How does a small helical protein grip a surface where aromatic side chains lie among loops rich in glycine, serine and acidic residues? It has to cover the greasy rings without leaving nearby polar groups short of partners. That is the problem posed by this site on a DUF1579 domain-containing protein from Amycolatopsis.

The target sequence: MDTRLIGYWSDQEVHPGSPEYTELGFRADGSGWMYWASWSTEFVVHRFGWHLPAPGMLIGRLHLTVGGEWSMDGGDVTHLAEYREEVDTVVELGWAIGPGPELTLDRPLDDALGGRRFRPVEEGGTDPTPAGA

The starting design, a 78-residue minibinder: MKSLKEQLKKILEIIEENKGSGDEDALEELKELLADLRSDIEDAADEGASPRFFFLAMRILDSMEYYVENDFPSAESR

A model of the two together, with the target as the first chain:
Amino acid sequence: MDTRLIGYWSDQEVHPGSPEYTELGFRADGSGWMYWASWSTEFVVHRFGWHLPAPGMLIGRLHLTVGGEWSMDGGDVTHLAEYREEVDTVVELGWAIGPGPELTLDRPLDDALGGRRFRPVEEGGTDPTPAGA
Amino acid sequence: MKSLKEQLKKILEIIEENKGSGDEDALEELKELLADLRSDIEDAADEGASPRFFFLAMRILDSMEYYVENDFPSAESR
């Protein structure tokens, strides 16, 4: 089993002044998430199962999408979901880890939101959404 | 304390109204607003905000500060 993908990745270091950022989490148990957020307080979360069917190939099975507005009013981050959809969408894409290290996907997990180049988040990065989302 | 949404909205308005202008007053106002926002985030963290709060808020703040320091001034006239 190729374990290099397991961990937390973000595109912030690739686009440090961007008004949007994307974070990916790949857990060893085959679960994962994509979190996108913007300066305009929009967010989207995709939760997915994943596996590596062949070298450089990734299959993601998206099963939940939540989107809406994030806020820090009241002293903690909250997410007001404007929509929540249970889905069954399969995405197949190529992946590679190059110098840096830098994770590159040959297409975004969500074409509407982008996010194709990522750097590791330091040890201790956390899922930015509640477990019940 | 001002709401995060109002603080972000003000910062974004100044950026949009002044990008490419070279306006030093706008740059200084942006720096002050970002310093205020950072102070508010740090106060919330001291009051026991969750790790997710700190992580997201700091990422957003870091990206805005980077833009103001590196991209906003370079859009200056020529």

All structures and binding effects here are computed, not measured. Each candidate mutates the binder and is compared with the running best, initially this starting design.

## Resizing two side chains

What does F53→S/L56→F do to helix 3? F53 touches the target's M72, G75, D76 and V77, while L56 meets its Y21, Y35, W70 and V77.

The pair ranks better and becomes the running best. S53 hydrogen-bonds to target D76 and the V77 backbone, and F56 lies against target Y35, A37, W70 and V77. Either the hydroxyl or the added ring could be responsible.

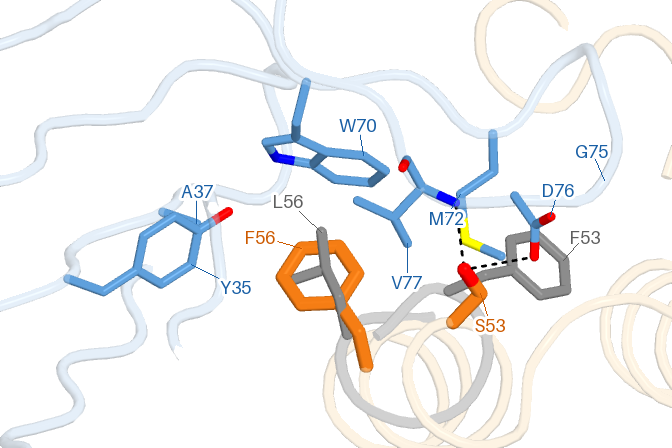
F53→S/L56→F, with old side chains gray, new ones orange, and target residues including Y35, W70, D76 and V77 blue. Only one of the repeated predictions is pictured each time, with dashes for its possible hydrogen bonds; the text counts only contacts that most of the models share.

## Two glutamines

L12 rests on target W39, while R59 engages target Q12, Y21, E23 and E123. How does L12→Q/R59→Q fare?

It is predicted to be tolerated, but is not kept. Q12 adds hydrogen bonds while Q59 loses arginine's polar links, so the effects may cancel.

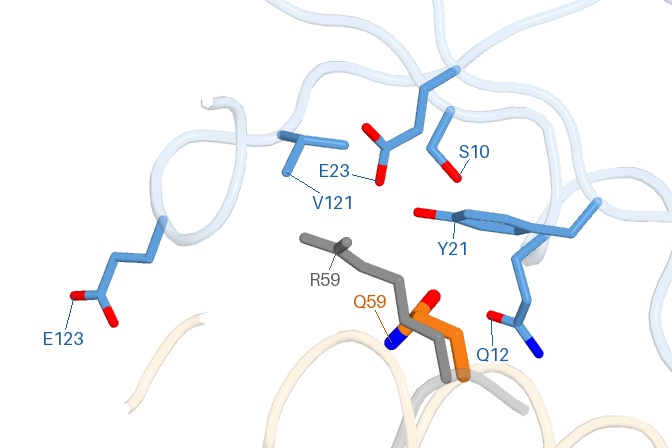
R59→Q beside target Q12, Y21, E23 and E123.

## Leucine and histidine

What about S53→L/F56→H, replacing the serine bonded to target D76 and V77 and the ring against target Y35 and W70?

This candidate ranks worse. H56 gains a hydrogen bond to target Y21, but L53 only touches target V77. Losing serine's two hydrogen bonds is a plausible cost.

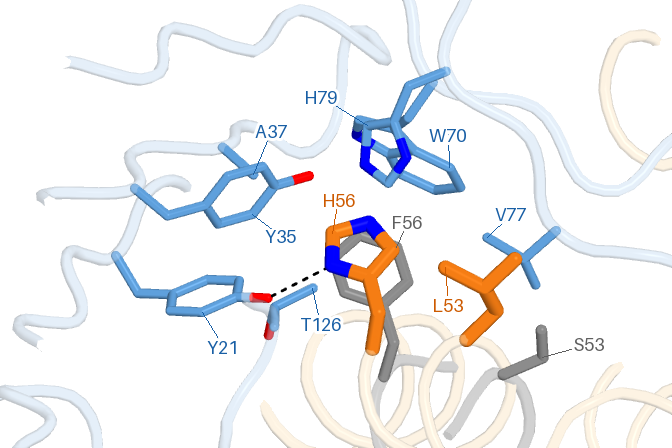
S53→L/F56→H among target Y21, Y35, W70 and V77.

## Alanine and aspartate

S53 bonds to target D76 and V77, and M64 leans on target W39. What follows from S53→A/M64→D?

The pair is computed to be strongly unfavorable. No reliable bound arrangement emerges, so there are no contacts to interpret. Removing the hydroxyl and placing a charge against tryptophan could both contribute.

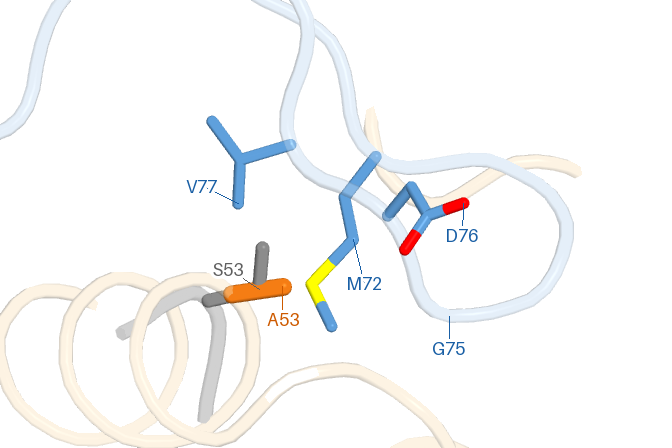
S53→A with target M72, G75, D76 and V77.

## Arginine at 67

How does Y67→R affect the spot where tyrosine covers the target's G17 and W39?

It is predicted to be severely damaging. Arginine reaches both residues and even bonds to the G17 backbone, but binder S63 loses its hydrogen bond to target W39. A flat ring probably supplies packing that a flexible, charged chain cannot.

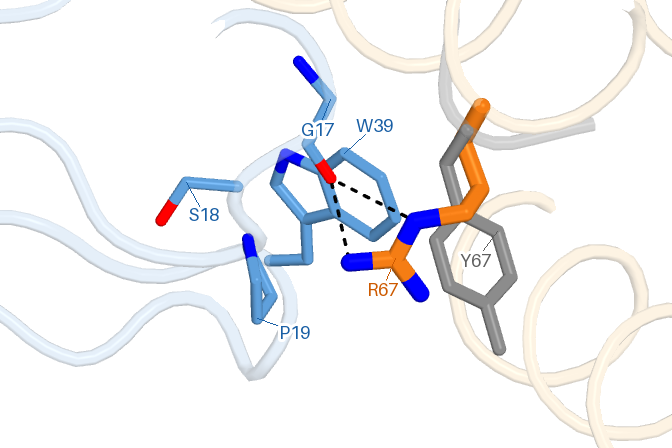
Y67→R beside target G17 and W39.

## The amino terminus

M1 and S3 only graze target M72 and D73, respectively. Does M1→Y/S3→T matter?

The ranking hardly moves, and the running best stands. T3 meets target D73, while Y1 finds no lasting partner, suggesting little use for bulk at the tip.

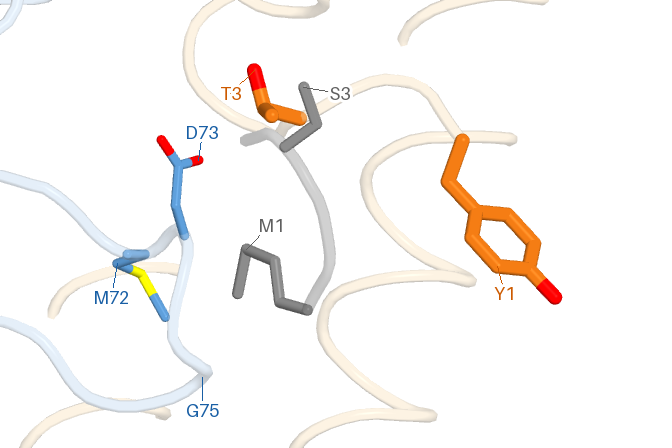
M1→Y/S3→T near target M72, D73 and G75.

## Two aromatic positions

What happens with F55→Y/Y66→R, given that F55 touches target E123 and Y66 covers target P16 and G17?

The change is expected to hurt. Y55 keeps the same partner, but R66 loses target G17. Reduced coverage of that loop is a likely cause, though the mutations are not tested separately.

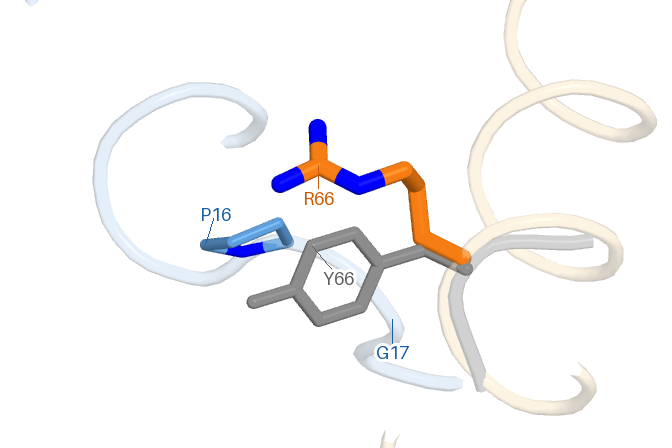
Y66→R next to target P16 and G17.

## Reversing a charge

In helix 1, K5 forms a salt bridge with target E69 and a backbone hydrogen bond to target D73. What does K5→D do?

It is computed to be favorable and is carried forward. D5 hydrogen-bonds to the target's S71 and the backbone of its M72 and D73. A short carboxylate suits backbone amides, which apparently outweighs both the lost salt bridge and the nearby negative charge of D73.

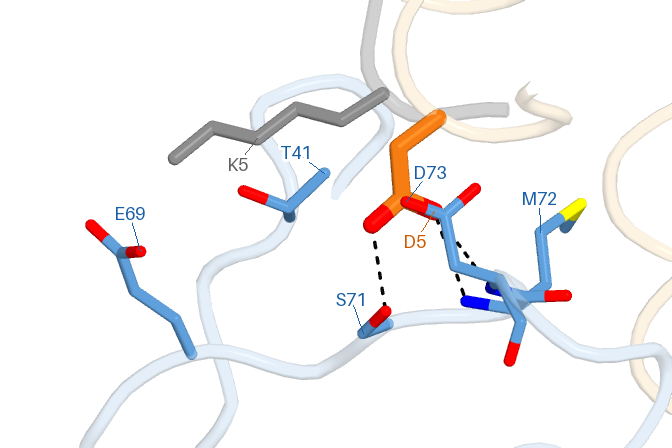
K5→D with target E69, S71, M72 and D73.

## Histidine and valine

D5 now bonds to the target from S71 to D73, and S53 to its D76 and V77. Where does D5→H/S53→V land?

It ranks far worse. Both replacements still touch the target, but their side chains make no hydrogen bonds to it. Contact alone seems a poor substitute along this loop.

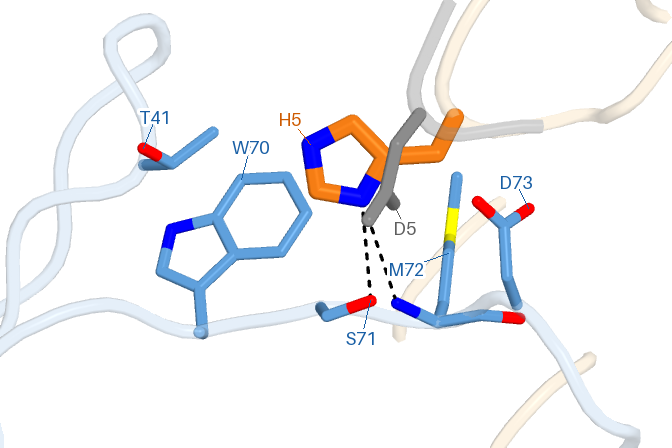
D5→H near target T41, W70, S71 and D73.

## Along the glycine loop

L4 sits against target M72, and A49 brushes target G75 and D76. What comes of L4→E/A49→V?

The predicted effect is neutral, so neither is kept. E4 bonds to the target's G74 backbone and V49 makes fuller contact. Those gains may be offset because E4 approaches acidic target D73 and binder S50 loses its bonds to target D76.

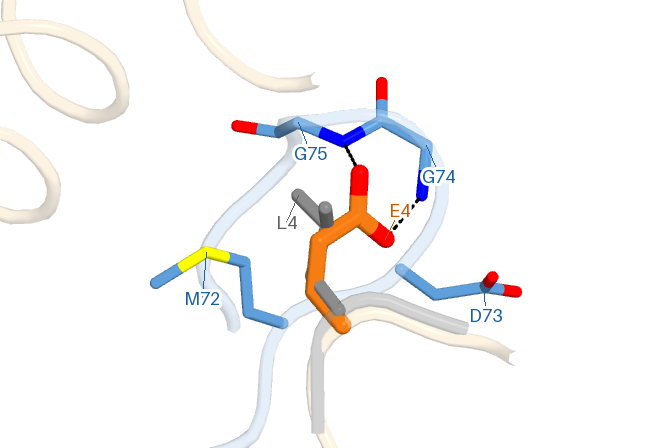
L4→E beside target M72, D73 and G74.

## A longer acid

Does D43→E, at a helix 2 position without steady target contact, change anything?

The candidate ranks about the same and is set aside. E43 also finds no partner, which probably explains why.

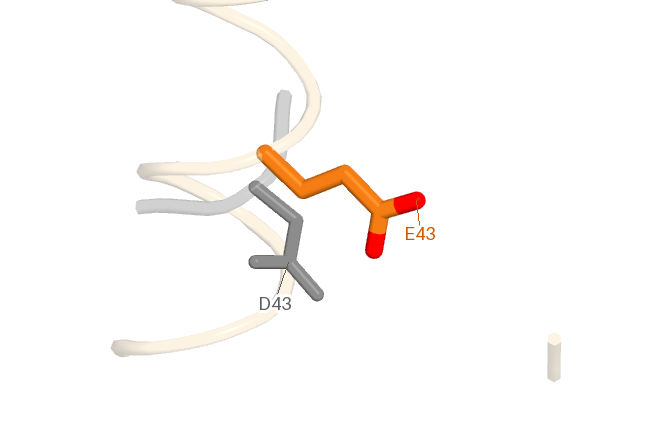
D43→E, with no target residue close enough to draw.

## Lysine and methionine

D5 bonds to the target from S71 to D73, and F56 nestles among its Y21, Y35, A37, W70 and V77. How does D5→K/F56→M compare?

It is expected to hurt badly. K5 regains the bridge to target E69 but gives up the loop bonds, while M56 loses target Y21 and A37. Undoing K5→D probably explains some of the drop, and losing the ring may add to it.

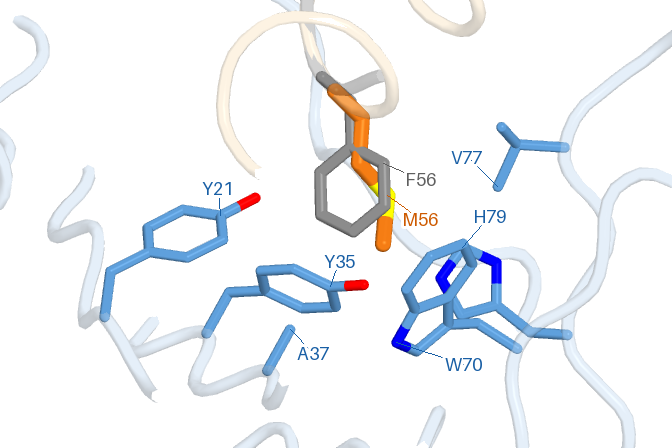
F56→M among target Y21, Y35, A37, W70 and V77.

## Positions 1 and 12

M1 has no steady partner, while L12 touches target W39 and S40. What is the effect of M1→H/L12→N?

It is predicted to be tolerated, leaving the running best unchanged. H1 stays unengaged, and N12 bonds to the target's W39 backbone, perhaps compensating for lost packing.

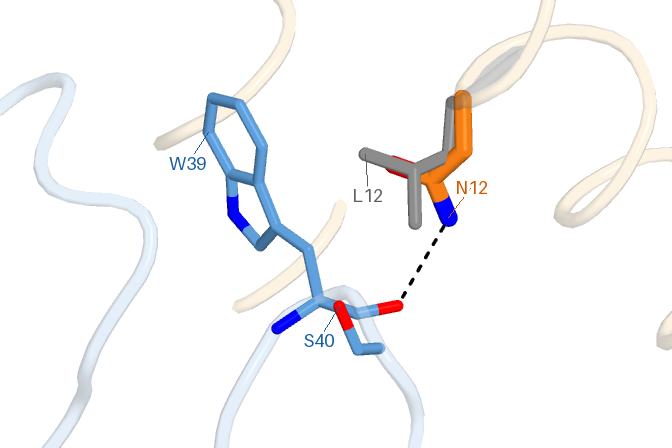
L12→N beside target W39 and S40.

## Glycine and leucine

What about R52→G/S63→L, where R52 bonds to the backbone of target P128 and S63 to target W39?

The pair is computed to be unfavorable. G52 loses contact, and L63 touches target Q12 and W39 without the hydrogen bond. Either loss could matter, and glycine may also loosen the helix.

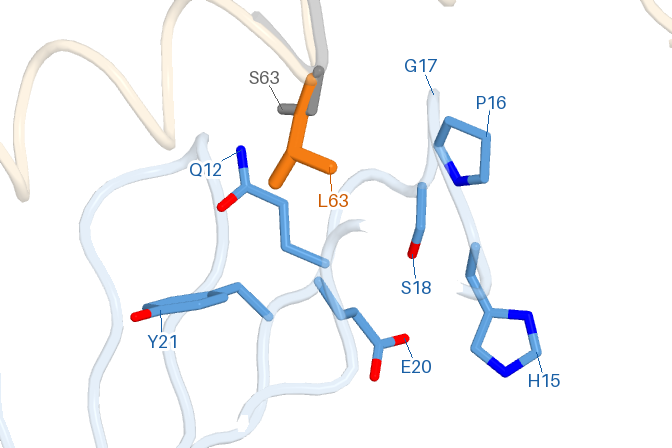
S63→L near target Q12, P16, G17 and S18.

## Positions 56 and 62

F56 sits in the target's aromatic cluster, while D62 skims target P16. How does F56→H/D62→K turn out?

It ranks level with the running best and is not adopted. H56 touches target Y35, W70 and V77 and bonds to target Y21, while K62 remains peripheral. Histidine thus seems acceptable, pointing to leucine as the likelier problem in S53→L/F56→H.

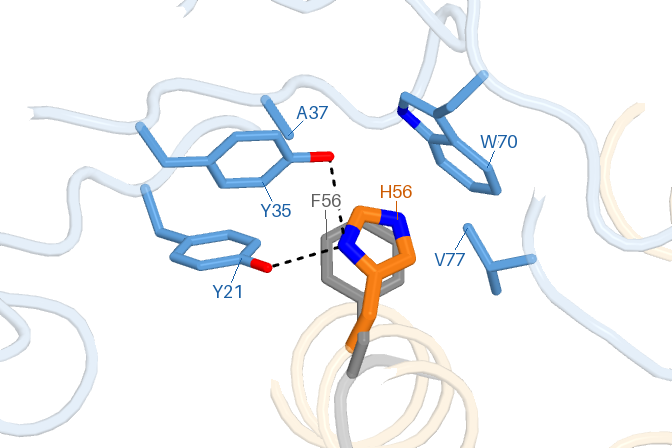
F56→H among target Y21, Y35, W70 and V77.

## Arginine and serine

F55 lies against target E123 and G124, and A57 scarcely reaches target M72. What does F55→R/A57→S bring?

The pair is predicted to be advantageous and becomes the running best. R55 forms a salt bridge with target E123, while S57 only grazes target M72 and V77. Charge pairing is the likelier explanation, though it is not isolated.

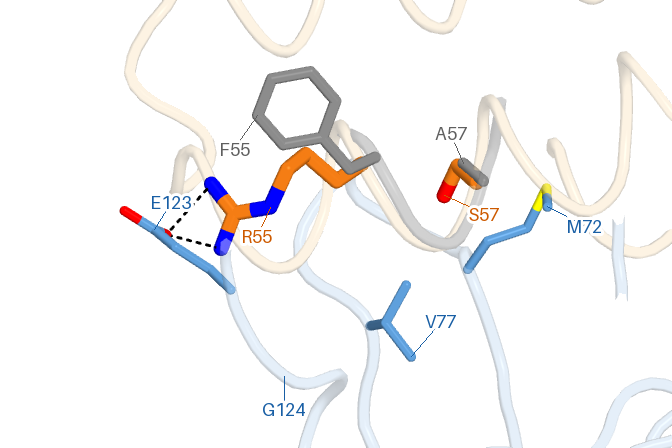
F55→R/A57→S with target M72, V77, E123 and G124.

## One base for another

R59 touches and hydrogen-bonds to target Q12 and Y21. Does R59→K make a difference?

Little change is predicted, and arginine stays. Lysine retains both neighbors but loses the bond to Y21, suggesting that bond is dispensable.

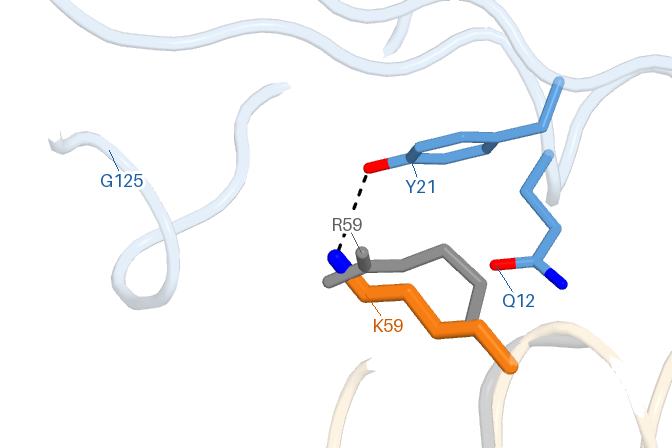
R59→K beside target Q12 and Y21.

## A shorter branch

What does L12→V do where leucine rests on target W39?

It is computed to be neutral, and leucine is retained. Valine still reaches the ring, consistent with a position that accepts varied side chains.

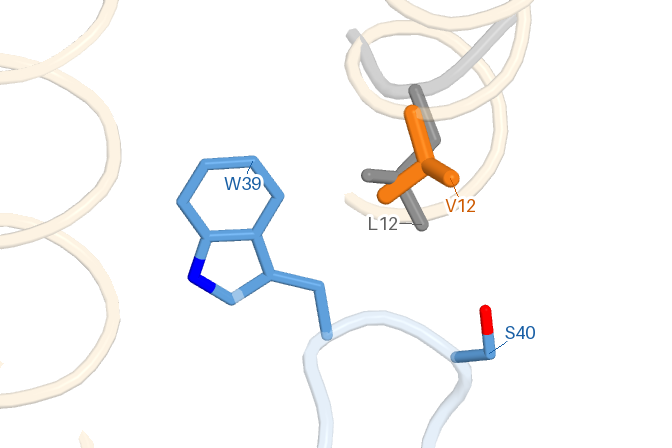
L12→V next to target W39 and S40.

## What this target wants

The overall best design carries K5→D/F53→S/F55→R/L56→F/A57→S. It ranks far better than the start and has a confidently predicted interface.

Its sequence: MKSLDEQLKKILEIIEENKGSGDEDALEELKELLADLRSDIEDAADEGASPRSFRFSMRILDSMEYYVENDFPSAESR

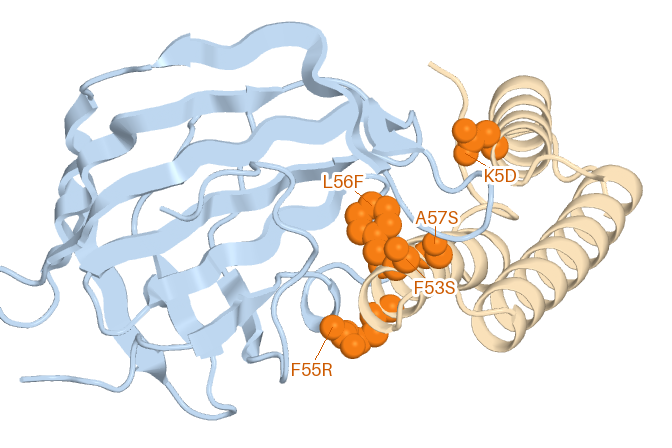
The final complex, with the target pale blue, the binder pale orange and mutated side chains as orange spheres.

The predictions favor short hydrogen-bonding side chains along the target's S71 to V77 stretch: aspartate at binder position 5 and, on evidence from paired mutations, serine at 53. They favor rings at binder position 56, against target Y35 and W70, and at 67 and probably 66, over target P16, G17 and W39. Binder S63 and M64 appear worth preserving beside that tryptophan, and arginine at 55 seems to suit target E123.

Binder positions 1, 12, 43 and 59 accept the substitutions tried. The changes to avoid, by these predictions, are nonpolar side chains at 53, lysine or histidine at 5, and charges replacing the side chains at 64, 66 and 67. Among those three, only 67 is tested alone.